# Minibinder variants against Peptidase E

The target is Peptidase E from Actinomycetota.

Target sequence: MIICIQGGAEFSEKCREMDAYFLSLVPDLEITIFPGASEHERSAALTSENAIGYFASLGRKARRIKDLTDAQVLVLPGGSPRLLLESLVPHRDFLAGLPAIWGASAGAMVLAANTYLPDRGEQVAGLGFIPGRVQPHASSQHLAARTPGVWALAEHDGIVASLAEMNGELELPQLLRQFRKA

Starting binder sequence: MMTERELKAEVRAELAELQAAVRRGDVDEELLERLRAVRRRLGQIDPDYAAKADSVNNVSDLSYIIHMLLPETA

Computed backbone of the complex, before any changes:
């Protein structure tokens, strides 16, 4: 499985190099957008339209899905990590078999072992595909702190890697690339 | 002259109004431009947000900004 985690401001010009690298590693399957973090249908539709246009500009066909069993190369835009996690947890075993999962902001947060819920001020178990927790929208202070067990990612920044690399299962990096535009 | 605390309070209040509008489904280009303007004002507190204001094309980070970057203060 290929994983992309991003700090936010997804589907923007500054993310194109990172997303092109991600796409170079994934199968030539359809990009399937699941906007389950959106708090309202209009927001879900707008985010999905934006994602579809963005991936088309990178040469890839994308569509919105409502049923997670239709996922292929799964794309998880940001929003509420609580709402997204509630949608994804029942499908964890299916999601673990996907060729690729791409997550930005809330979409990255839910992939970790621990997911912070900003609206409730509490930490819960995430999907557990990668260790620790994701801190999206990281400030310079968050990045400088280098908090153990935290994937701190500023907006437009991210990591593209195999699942094995994200879990520290390889002695040497193979596909892992960190994108930081500082 | 506005203090950092006063600026944070005003930005938080505007972000709360934008989040309420998103929750009602009142999302259009005018709302996106209001969010861009708020992020430019956030640049006085955290320069990383001003540098990214013009790339805003969705509302996905509002809850995170409100609760993680602009906590309520005494």

All structures and binding outcomes described here come from computational prediction, and none is measured in an experiment.

## Contacts with the target loops at S140, H40 and G79

The binder mutation D48E, in helix 3, leaves predicted affinity about the same, so the starting design remains the parent sequence. D48 hydrogen bonds to target S140, and the longer glutamate keeps that bond while resting against target S139. The site appears to tolerate either length of acidic side chain.

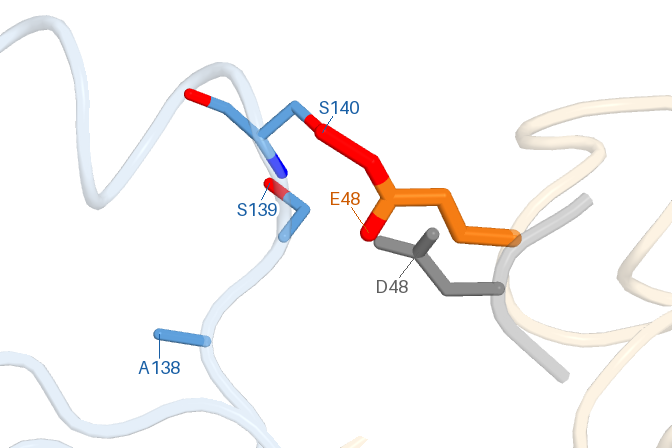
D48E beside target A138, S139 and S140, with the old side chain in gray, the new one in orange and target residues in blue. Here and below, any dashes link polar atoms that lie close in one sampled model; the description keeps to bonds found in a majority of the models.

G25Q ranks lower than the parent sequence. G25 lies in a binder loop and hydrogen bonds through its backbone to target R42, whereas the glutamine variant cannot be placed on the target with confidence. Glycine allows backbone angles that other residues adopt poorly, and the loop may need that freedom.

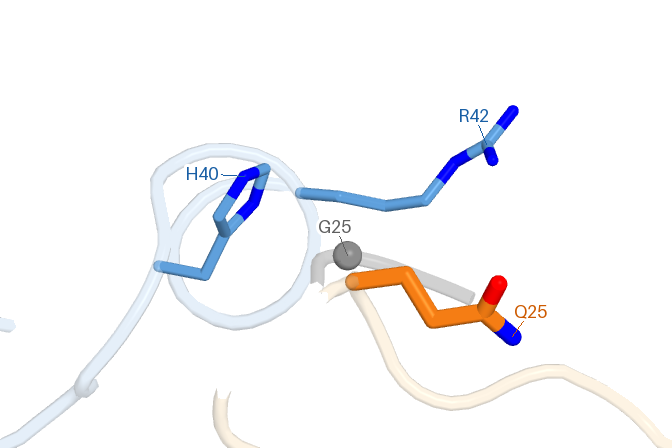
G25Q near target H40 and R42, with the variant laid onto the parent's pose.

In helix 4, S60F is predicted to weaken binding. The serine sits against target G78, and its backbone hydrogen bonds to that of target G79. The variant has no reliable binding pose, but a phenyl ring is plausibly too large where the two main chains come so close.

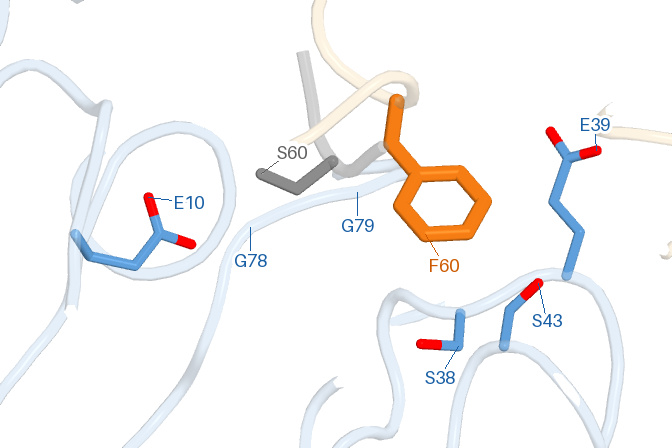
S60F among target E10, E39, S43, G78 and G79.

## Helix 4 along target P118 and H137

With P71V, predicted affinity increases greatly, and this variant becomes the parent sequence. The proline has no stable contact with the target, and the valine only grazes target P118. Elsewhere, binder K52, N58 and D61 gain hydrogen bonds to the backbone of target A138, E10 and A9, respectively, while binder V27 leaves target L46. Proline lacks the amide hydrogen used in helical hydrogen bonds, so its removal may let helix 4 form and seat more regularly.

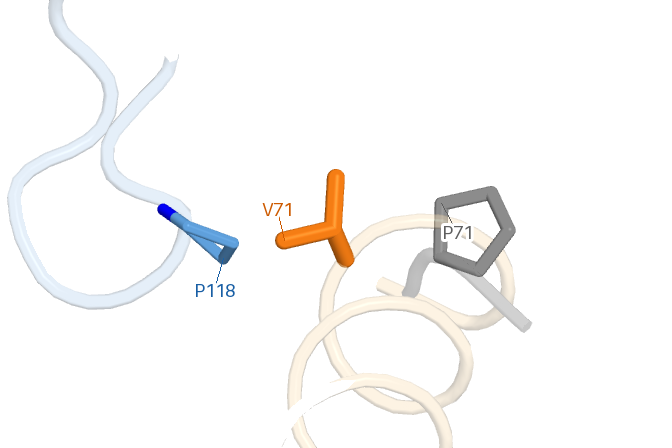
P71V next to target P118.

D61R is predicted to destabilize the complex severely. In the parent, D61 hydrogen bonds to the backbone of target A9 and lies against target H137, close to the like charge of target E10. A positive residue might seem suited to that neighbor, yet the prediction finds no dependable arrangement for this variant. Arginine may simply be too long for the space.

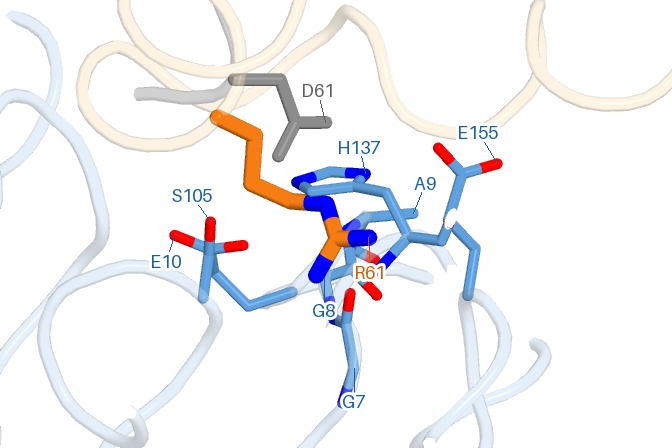
D61R near target A9, E10, S105 and H137, with the variant laid onto the parent's pose.

The M68F variant comes out far behind in the prediction. Methionine nestles against target Y116 and P118, while phenylalanine meets target Q135 instead. Binder D61 gains a hydrogen bond to target S105, but binder R24, S63 and H67 lose their respective contacts with target H40, G79 and D119. A rigid ring probably cannot follow this surface as flexible methionine does, and the mismatch seems to spread along the interface.

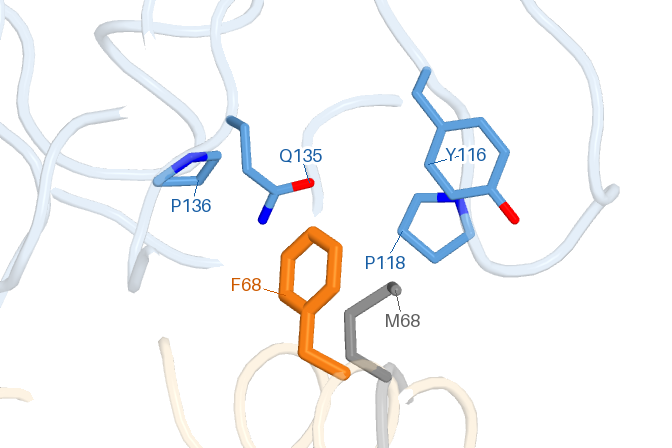
M68F with target Y116, P118, Q135 and P136.

Predicted affinity decreases with D61S. Serine hydrogen bonds to target E10 and removes the close pairing of negative charges, but it gives up the aspartate's contacts with target A9 and H137. Together with D61R, this suggests that the fit of aspartate is worth more than relief from the repulsion.

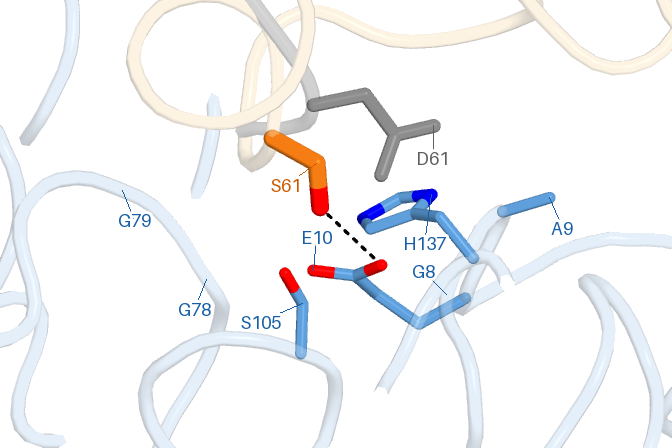
D61S among target A9, E10, S105 and H137.

## Helix 1, helix 3 and the D46 loop

R24P, in helix 1, ranks far lower than the parent sequence. The backbone of R24 hydrogen bonds to target H40, whereas proline makes no lasting contact. Binder N58 and S60 also lose their hydrogen bonds to target E10, and S60 comes away from target G78. Proline likely distorts the helix and shifts how the binder sits.

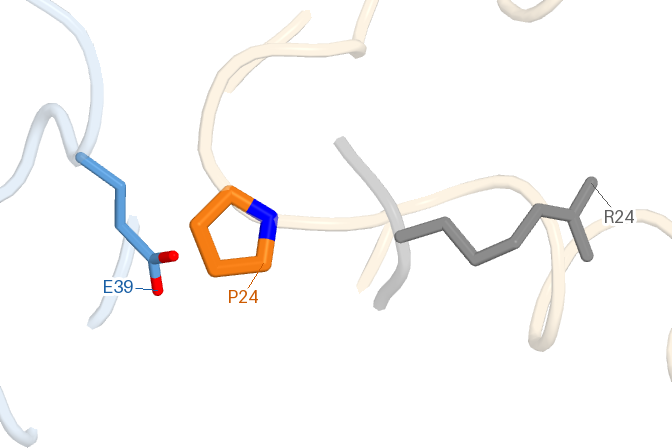
R24P near target E39, with the parent binder laid onto the variant's pose.

D46N, in the loop before helix 3, is predicted to weaken binding sharply. The aspartate hydrogen bonds to target Q141, while asparagine finds no consistent partner. New hydrogen bonds from binder D61 to target S105 and from binder H67 to the backbone of target P118 do not compensate. The two side chains are similar in shape, which points to a role for the carboxylate.

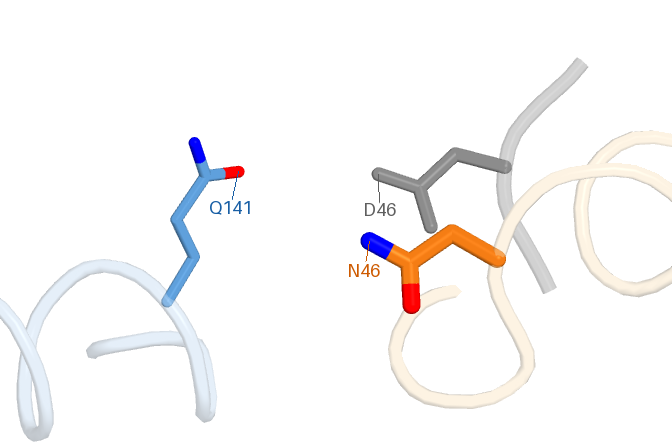
D46N beside target Q141.

S55N comes out far ahead in the prediction and joins P71V in the parent sequence. Like serine, asparagine at this helix 3 position hydrogen bonds to target E155, and it also leans on target H156. Nearby, the hydrogen bond from binder K52 moves from the backbone of target A138 to that of H137. The larger amide seems to fill the gap better while preserving the polar contact.

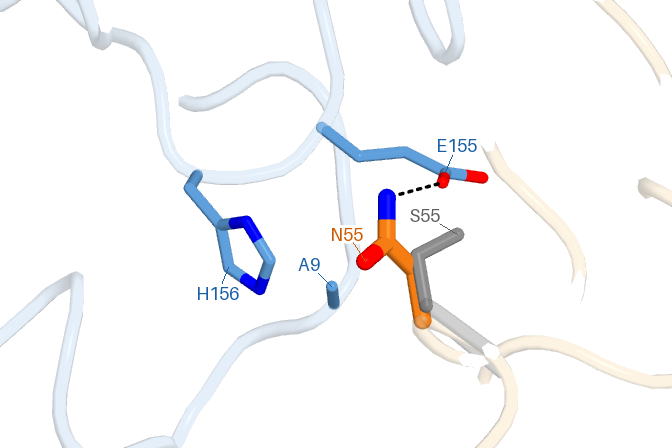
S55N with target A9, E155 and H156.

D46I causes a large decrease in predicted affinity. In the current parent, D46 only brushes target Q141, and isoleucine holds no contact. Binder S63 parts from target G79, although binder D61 gains hydrogen bonds to target S105 and H137. These changes hardly explain so large a drop. Since D46N also fares badly, aspartate may serve the binder's own fold, perhaps by capping the start of helix 3.

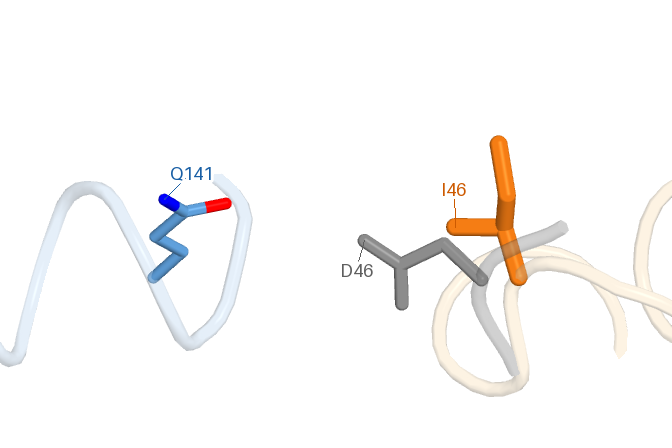
D46I beside target Q141.

Back in helix 1, R23K ranks about level with the parent sequence and is not kept. Arginine forms a salt bridge with target E39, while lysine makes only glancing contact with target E39 and H40. Either this bridge adds little, or a positive charge in the vicinity is enough.

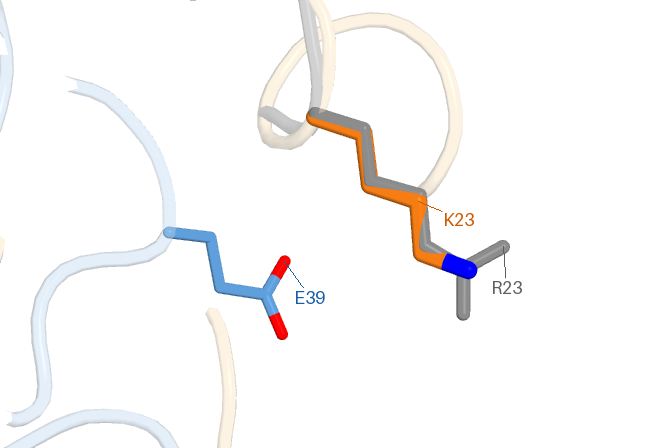
R23K next to target E39.

## The middle of helix 4 and the start of helix 3

S63E makes no clear difference to predicted affinity, so serine stays. S63 hydrogen bonds to target E39 and rests against target E39 and G79. Glutamate extends that packing to target S38 and hydrogen bonds to the backbone of target E39 and S80. However, it places a negative charge beside target E39, and binder Y64 loses its hydrogen bond to target Q135. The gains and costs appear to cancel.

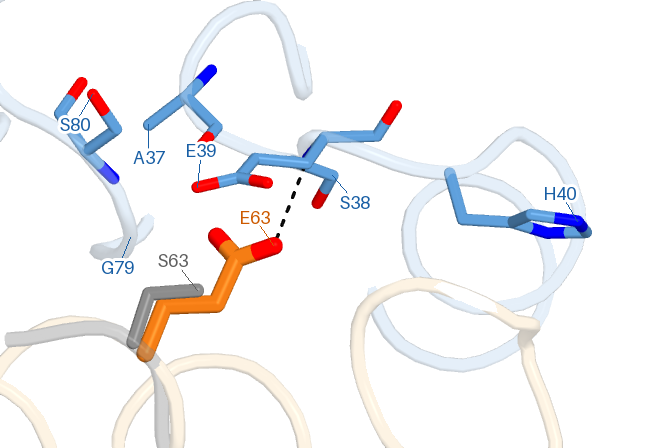
S63E among target S38, E39, G79 and S80.

H67A is predicted to stabilize the complex and is carried into the parent sequence. Histidine lies against target P118 and D119, while alanine keeps only the P118 contact, so added contact does not explain the gain. A methyl group may be sufficient against the proline ring, and alanine's strong preference for helices may steady helix 4.

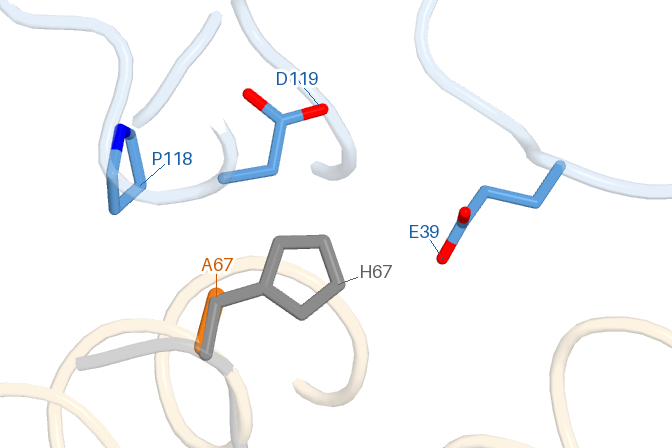
H67A with target E39, P118 and D119.

D48N falls far behind the parent sequence in the prediction. Both residues touch target S139 and hydrogen bond to target S140, but only aspartate also bonds to the S140 backbone. Binder K52 loses its bond to the backbone of target H137 as well. Because glutamate is tolerated here in the starting design, the carboxylate probably matters more than side-chain length.

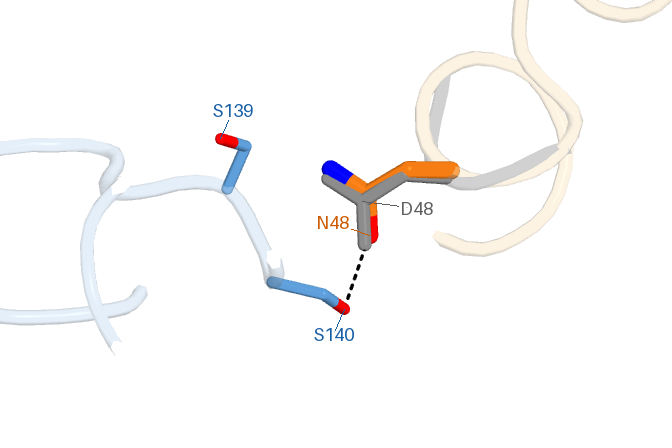
D48N beside target S139 and S140.

## The interface as a whole

The best design is S55N/H67A/P71V, which ranks far higher than the start and has a confidently predicted interface.

Final binder sequence: MMTERELKAEVRAELAELQAAVRRGDVDEELLERLRAVRRRLGQIDPDYAAKADNVNNVSDLSYIIAMLLVETA

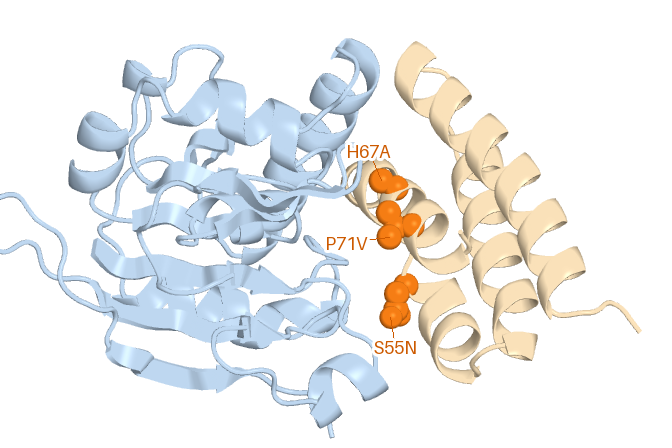
The final complex, with the target in pale blue, the binder in pale orange and the side chains that differ from the start as orange spheres.

The predictions favor a binder whose helix 4 carries much of the interface. Near its start, they prefer a small residue at 60, against target G78 and G79, and aspartate at 61, reaching the backbone of target A9. Further along, binder Y64, which no variant changes, lies against target M109, P118, P136 and H137. The surface around target P118 suits nonpolar side chains: alanine at 67, flexible methionine at 68 and valine at 71.

On the polar side, the predictions favor aspartate at binder position 46, an acidic residue at 48 facing target S140, and asparagine at 55 against target E155 and H156. Glycine is preferred to glutamine at binder position 25, while 23 accepts lysine and 63 accepts glutamate.

The changes to avoid, by these predictions, are proline at helical positions 24 and 71, phenylalanine at 60 or 68, and loss of the carboxylate at 46, 48 or 61.